A lone cysteine sits in the middle of this site on the alkaline shock protein of Peptoniphilus, on a helix that runs beside an exposed β-strand. An 89-residue minibinder was modelled against that surface. The structures and binding effects described here are all computed, and it would take experiments to confirm them.

Target sequence: MTENYLIETKSDGEVRISEDVIATIAVVAAESVEGVVDMQSNLKYSVTEMLGVKNLNKGVKVSIGEKEAVIDVFITVEYGKNIVEICKEVQVKIKEAVESMTDLEVVEANIHVSGIAVPDKEKARA

Starting binder: SFFIPFHYTESLRISPNGEITATGTVTFDDGTEVTVEIPATHKKKKDGDDKDREKEIEELMEKFDEKAQDIQDKLNERIDKELEKQEQQ

Structure prediction before any mutation:
Amino acid sequence: MTENYLIETKSDGEVRISEDVIATIAVVAAESVEGVVDMQSNLKYSVTEMLGVKNLNKGVKVSIGEKEAVIDVFITVEYGKNIVEICKEVQVKIKEAVESMTDLEVVEANIHVSGIAVPDKEKARA
Amino acid sequence: SFFIPFHYTESLRISPNGEITATGTVTFDDGTEVTVEIPATHKKKKDGDDKDREKEIEELMEKFDEKAQDIQDKLNERIDKELEKQEQQ
């Protein structure tokens, strides 16, 4: 499969930005939101199998147009958090991060929550 | 630790004409589905400042949060029920 590149023209020449780089930016942005479980460790919960989604890059799917991006992020949320509000924060953080580091506009941000991770109650004993 | 599964998708979309839409959909294992959508916002009041777009998104998401309270309540109900079952097993 041929890699997809975004070509940015800047004063010092062209810079190519791969979908993998954009996916990494999105992962870092999503993990900055309190309540999002570490996305790389989420693979042990088989999140992709539960959602039936394939070909994810670290839990992110990126589609790049000429000046636009559509980003799909697949997360697990910590127990006790407001899931709707976390998704809002993730959307905002991803849009800010991608648009600050690229010339792309994020025109669609889809946050997919596959479930929550509940801590072990037995650890609360003292 | 353990995992309580469900499917919730929250979408923020900006159409080519600048309209902004927020949607939230939860789907449970029994096929129950709840959707909340905030109508598209027309951007005709833009005065050429890009920071106005960010404020529009924030305002839209505040309205979305208010309407999506039902989704969060249903999620909490399912989480509580699953926790009760786990404690009895």
């Amino acid at each position: 499969m041929t890699e997809n590149y975004l070509i940015e023209t800047k004063s010092d020449g062209e810079v190519r930005i791969s979908e993998d780089v954009i996916a990494t930016i999105a992962v870092v942005a999503a993990e900055s939101v309190e309540g999002v479980v570490d996305m790389q460790s989420n693979l042990k919960y088989s999140v992709t199998e539960m959602l039936g989604v394939k070909n994810l890059n670290k839990g992110v799917k990126v589609s790049i147009g000429e000046k636009e991006a559509v980003i799909d992020v697949f997360i697990t949320v910590e127990y006790g958090k407001n899931i709707v509000e976390i998704c809002k924060e993730v959307q905002v953080k991803i849009k800010e991060a991608v648009e600050s580091m690229t010339d792309l506009e994020v025109v669609e941000a889809n946050i997919h929550v596959s479930g929550i991770a509940v801590p072990d109650k037995e650890k609360a004993r003292a | 630790s353990f995992f309580i599964p469900f499917h919730y998708t929250e979408s923020l979309r900006i159409s080519p004409n600048g309209e902004i839409t927020a949607t939230g959909t939860v789907t449970f294992d029994d096929g129950t589905e709840v959707t909340v959508e905030i109508p598209a916002t027309h951007k005709k009041k833009k005065d050429g400042d890009d920071k106005d777009r960010e404020k529009e998104i924030e305002e839209l998401m505040e309205k979305f949060d208010e309407k999506a309270q039902d989704i969060q309540d249903k999620l909490n109900e399912r989480i509580d029920k699953e926790l009760e079952k786990q404690e009895q097993q």

In the starting model, the binder's first strand paired with the target from V107 to S114, and its N-terminal loop continued along I116 and V118. Binder Y8 and E10 lay against the cysteine, C87, while the binder's helix covered target I83, V84 and K88. Each design carried several swaps in the binder and was compared with the reference, the best design so far.

With E10->D and E87->L, predicted binding suffered. The shorter D10 still touched target C87 and hydrogen-bonded to Q91, but lost its packing on Q91 and its bond to the K88 backbone. Binder L87 picked up target A124. Reduced reach at position 10 may have mattered, although the two swaps could not be separated.

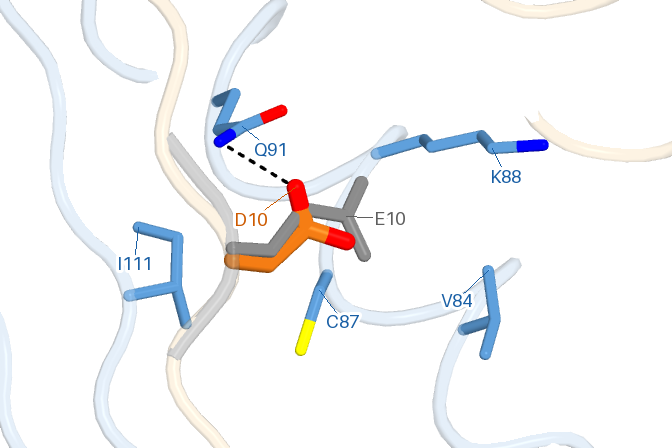
E10->D beside target V84, C87, K88, Q91 and I111, with the old side chain gray, the new one orange and the target's residues blue. Dashes in these pictures mark polar contacts in a single prediction; the text goes by what most predictions agree on, which may be fewer bonds.

When I4->L and I71->M were introduced, the modelled complex was about as tight as before. L4 packed on target G115 and I116, giving up V118 and the backbone bond to I116. Position 71 had only grazed target V84, and methionine made no lasting contact. The loop seemed able to rearrange at little cost, and the reference stayed.

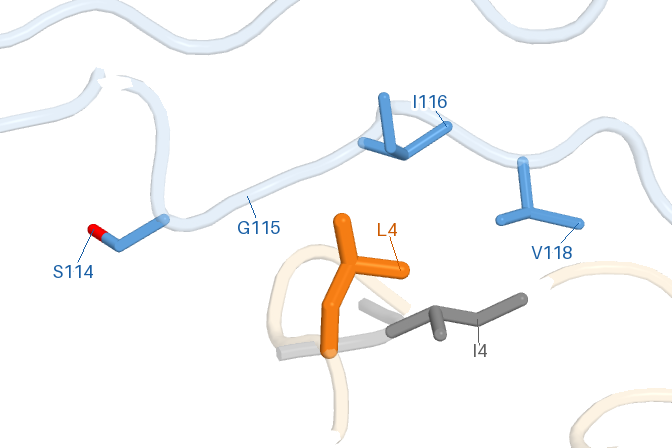
I4->L with target S114, G115, I116 and V118.

Together, F6->A, Y8->L and I14->M were expected to weaken the complex greatly. The variant could not be placed on the target with confidence. In the reference, the rings of F6 and Y8 both covered target I83 and V113, with Y8 also reaching V84 and C87, while I14 rested on V107. Shrinking both rings plausibly left too little to bury that hydrophobic patch.

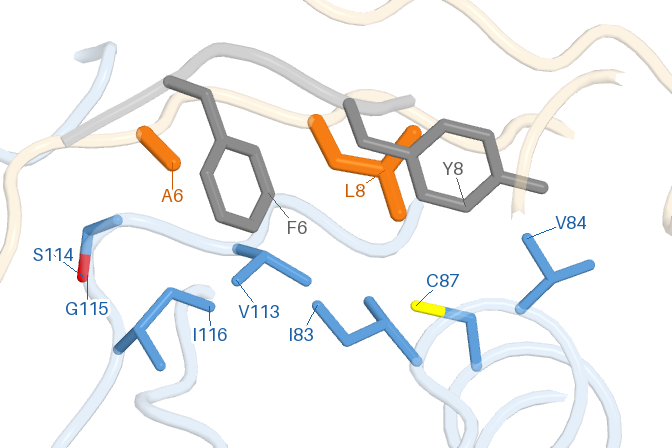
Y8->L and F6->A with target I83, V84, C87 and V113 through I116.

The combination of Y8->E, R53->E and I57->V sharply reduced predicted affinity, again leaving no reliable pose. Glutamate at 8 would put a charge on the same nonpolar patch. E53 would face target E105, formerly the salt-bridge partner of R53, and valine would shorten the side chain that had touched K95. Any of these could have contributed.

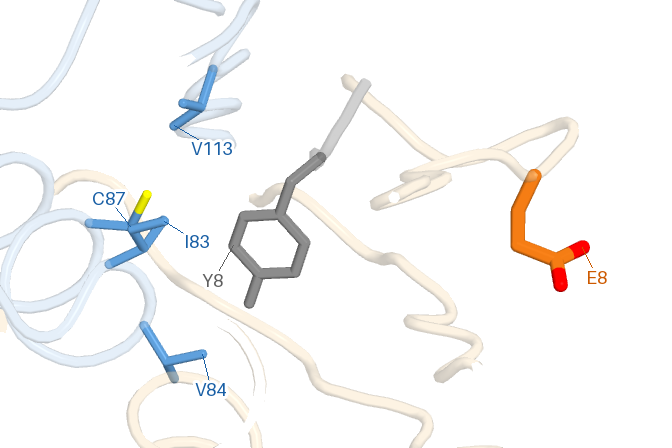
Y8->E, laid onto the earlier design's pose, with target I83, V84, C87 and V113.

For S1->K, F3->H and S11->N, the computed outlook was negative. F3 had packed on target Y45, M50, T76, S114 and G115, whereas H3 only brushed the surface, as did K1. The loop also lost its backbone bonds to target I116 and V118. N11 kept the hydrogen bond to target N110 and added one to E108, without rescuing the design.

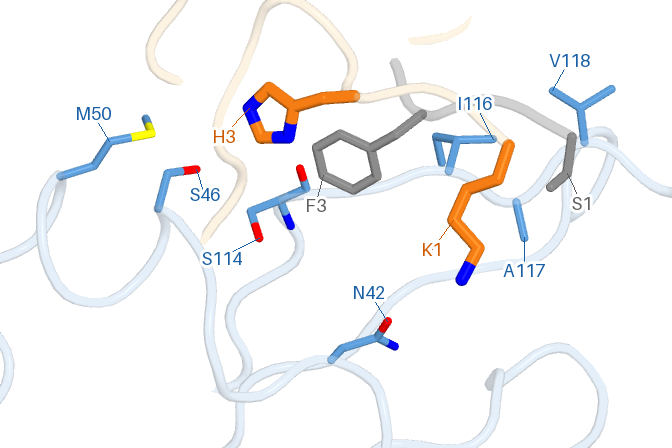
F3->H and S1->K near target S46, M50, S114, I116 and V118.

Predicted binding after F6->L and E10->Q was about the same. L6 retained the backbone bond to target S114 and the packing on I116, but let go of I83, V113 and G115. Q10 kept C87 and reached the V84 backbone instead of that of K88. Either both swaps were tolerated or one offset the other, and neither was kept from this design.

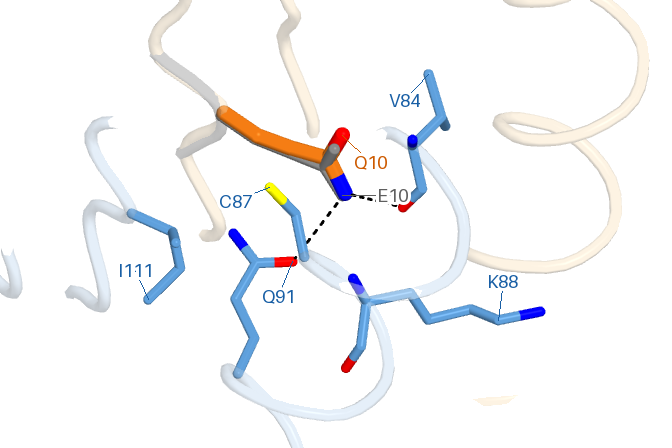
E10->Q with target V84, C87, K88, Q91 and I111.

With F2->M and E10->T, binding was essentially unaffected in the prediction. M2 reproduced the packing and backbone bond that F2 made with target V118. T10 packed on target C87 and I111 and preserved the backbone bonds to Q91 and I111. Position 10 apparently needed neither a charge nor a long side chain, so length alone was a poor explanation for the aspartate design.

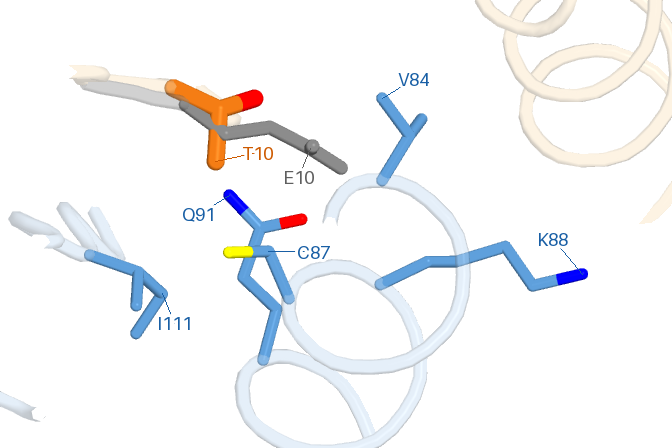
E10->T with target V84, C87, K88, Q91 and I111.

When F3->G, S11->A and F64->Y went in, the modelled complex was far weaker, with no dependable placement. Glycine removed the ring at 3, alanine removed the hydroxyl that bonded to target N110, and tyrosine added a polar group to a ring that had packed on V84. I could not assign the loss to any one of them.

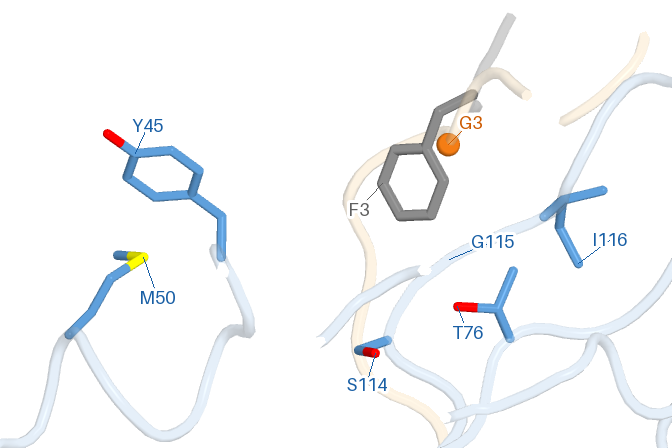
F3->G with target Y45, M50, T76 and S114 through I116.

S1->G, F3->V and E10->Q were expected to weaken the complex. G1 gained a backbone bond to target D120, but V3 reached only G115 and A117. Q10 made the same contacts as in its earlier, neutral appearance, so the loop swaps were the likelier cause.

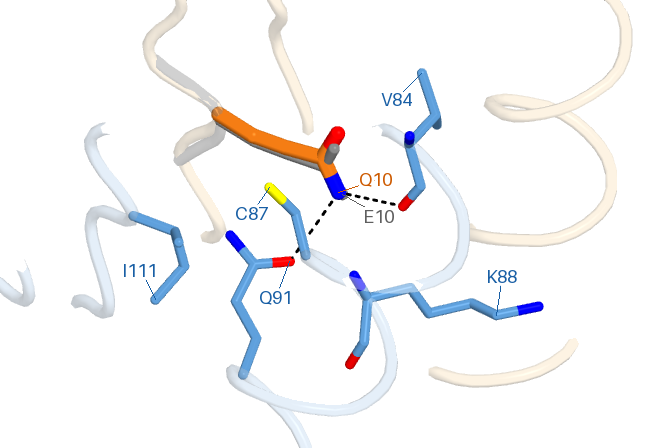
E10->Q among target V84, C87, K88, Q91 and I111.

The variant with F3->E, L12->E and L75->I also had lower predicted affinity. E3 formed a salt bridge with target K44 and a hydrogen bond to T76. E12 kept the backbone bond to target A109, and I75 still touched I83. However, binder I57 lost its packing on target K95, and M61 and D65 lost theirs on K88. Looser contact between the helices may have outweighed the new salt bridge.

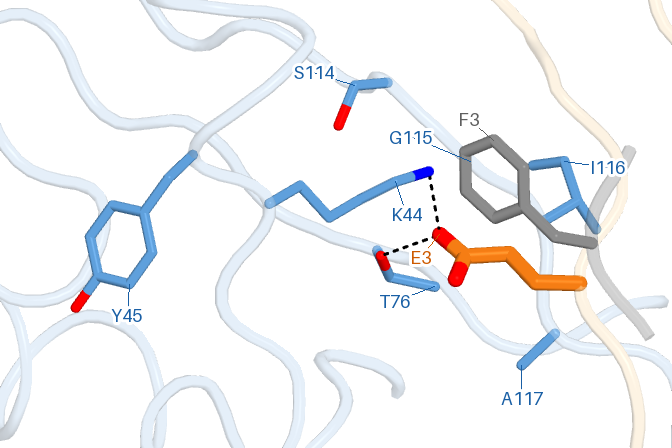
F3->E with target K44, Y45, T76 and S114 through A117.

The computed outlook for S11->K, I14->V and M61->F was unfavorable. K11 lay against target N110 without the serine's hydrogen bond, and the smaller V14 kept its backbone bond to V107 but no longer packed there. F61 spread from target K88 onto Q91 and V92, which perhaps could not repay those losses along the strand.

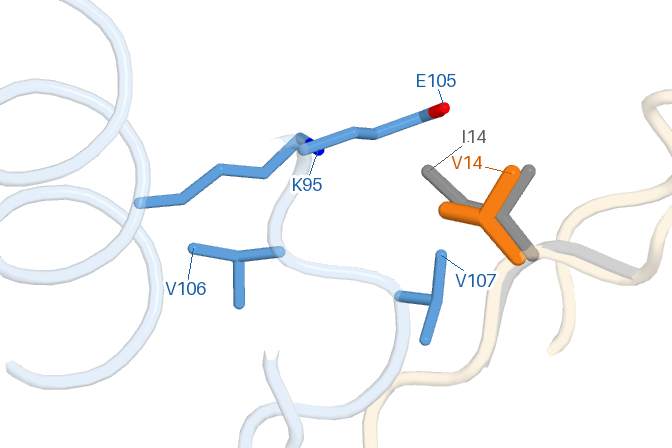
I14->V with target K95, E105, V106 and V107.

Binding after F6->W and M61->S was predicted to be weaker. W6 packed only on target I116 and lost the backbone bond to S114, while S61 still touched K88. Since the leucine design had shed similar packing but held that bond, tryptophan's bulk may have disturbed the strand pairing.

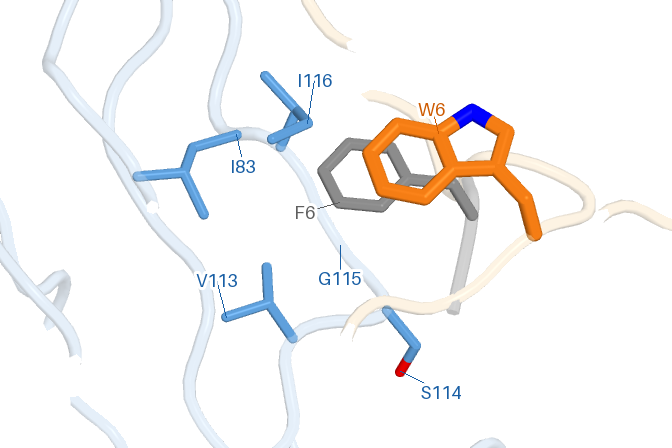
F6->W with target I83 and V113 through I116.

With F2->V, S11->Y and R13->Q, predicted binding suffered badly, and no convincing pose emerged. The swaps shortened the side chain on target V118, put a large ring where serine had bonded to N110, and removed a positive charge beside E108. Every design that replaced S11 had fallen behind, though always with other swaps present.

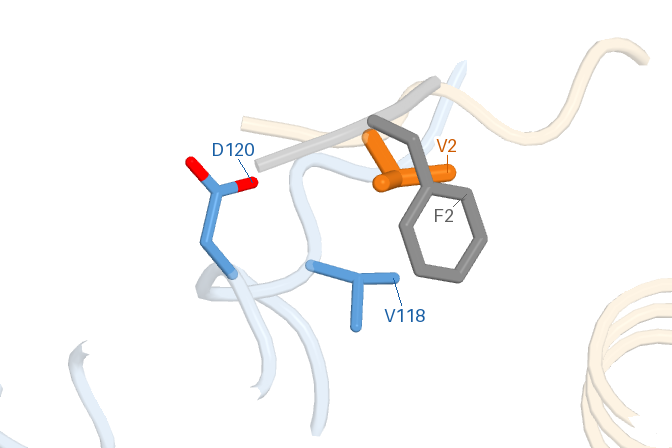
F2->V with target V118 and D120.

When F3->K, E10->Q and L75->M were introduced, the modelled complex was tighter. K3 made no persistent contact, so the phenylalanine's packing had been dispensable after all. The loop traded its backbone bonds to target I116 and V118 for new packing, with F2 on I116 and I4 on S114 and G115. Q10 again bonded to the target's V84 backbone and Q91, and M75 lay on I83. Flexible methionine may have fitted there better, but the contacts did not single out a cause. This design became the reference, carrying all three swaps forward.

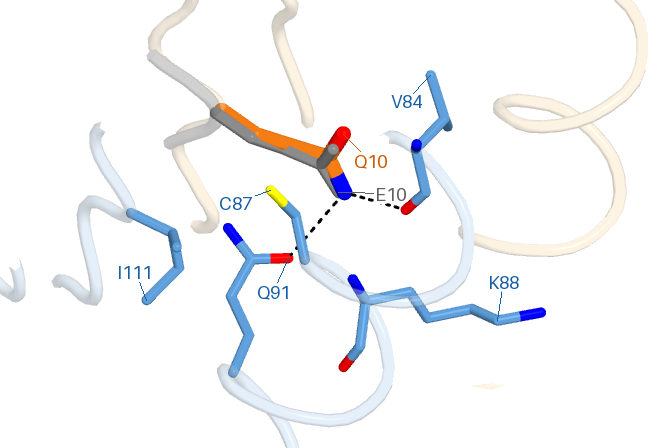
E10->Q against target V84, C87, K88, Q91 and I111.

On that background, F6->Y and A68->I were expected to weaken the complex. F6 by now packed only on target I83, and Y6 scarcely reached it. I68 touched target V84 as alanine had, while binder Q72 lost its packing on N82 and I83. The larger residue at 68 may have crowded the helix, or the new hydroxyl may have suited its nonpolar surroundings poorly.

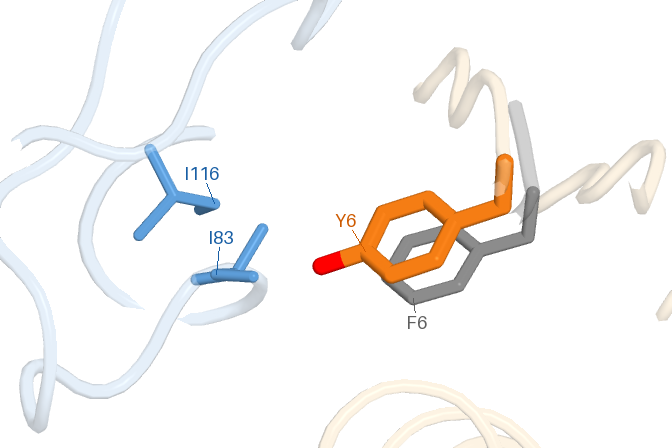
F6->Y with target I83 and I116.

The variant with I4->L and Q72->D had higher predicted affinity. L4 kept target S114, G115 and I116 but released V113. D72 lost its packing on target I83 yet held the hydrogen bonds to the I83 and V84 backbone. These residues begin the target helix, where free backbone NH groups would suit a carboxylate. Binder Q69 also gained a bond to target N82, and M61 extended onto Q91 and V92, although Q10 lost a bond to Q91. I4->L had been part of a neutral design earlier, which pointed toward D72 without isolating it. Both swaps were kept.

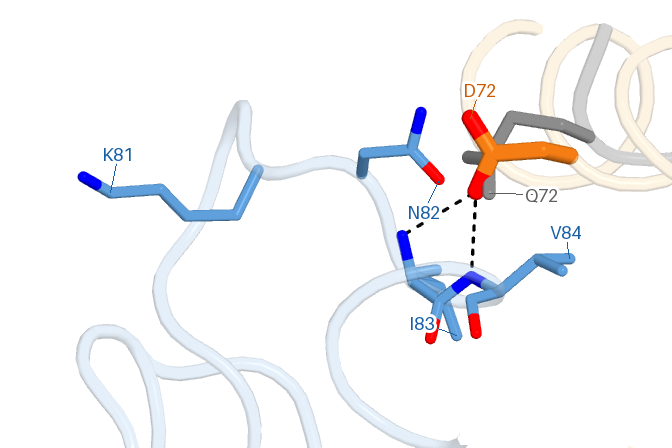
Q72->D with target K81, N82, I83 and V84.

That design was the best overall, with a confidently modelled interface and better predicted binding than the start. It carried F3->K, I4->L, E10->Q, Q72->D and L75->M.

Final binder: SFKLPFHYTQSLRISPNGEITATGTVTFDDGTEVTVEIPATHKKKKDGDDKDREKEIEELMEKFDEKAQDIDDKMNERIDKELEKQEQQ

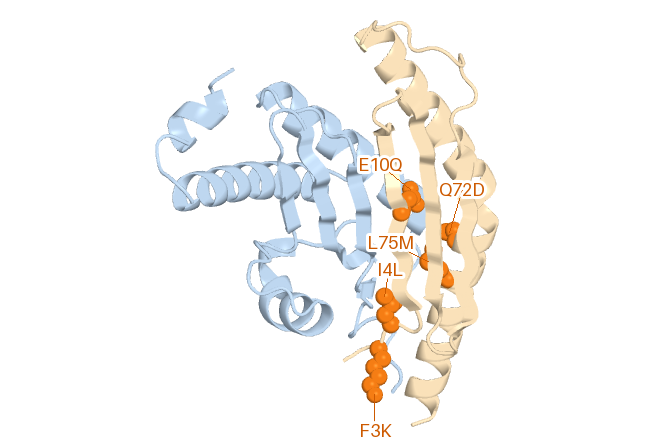
The whole final complex, with the target pale blue, the binder pale orange and the side chains that differ from the start as orange spheres.

The predictions favored a binder strand paired with target V107, A109, I111 and V113. Along it, they favored tyrosine at binder position 8 over target I83, V84, C87 and V113, a neutral polar residue at 10, serine at 11 for target N110, arginine at 13 for E108 and isoleucine at 14 for V107. On the binder helix, the preferred design placed nonpolar M61, F64, A68 and M75 against the target helix, D65 opposite K88, and D72 at the I83 and V84 backbone. Binder F2, L4, I79 and L83 gave hydrophobic cover to target Y79, I116 and V118, while position 3 needed no contact.

The changes to avoid were losing the ring at 8, going larger than phenylalanine or as small as alanine at 6, and replacing S11 or M61. Because every swap came with others, these remained inferences from the models.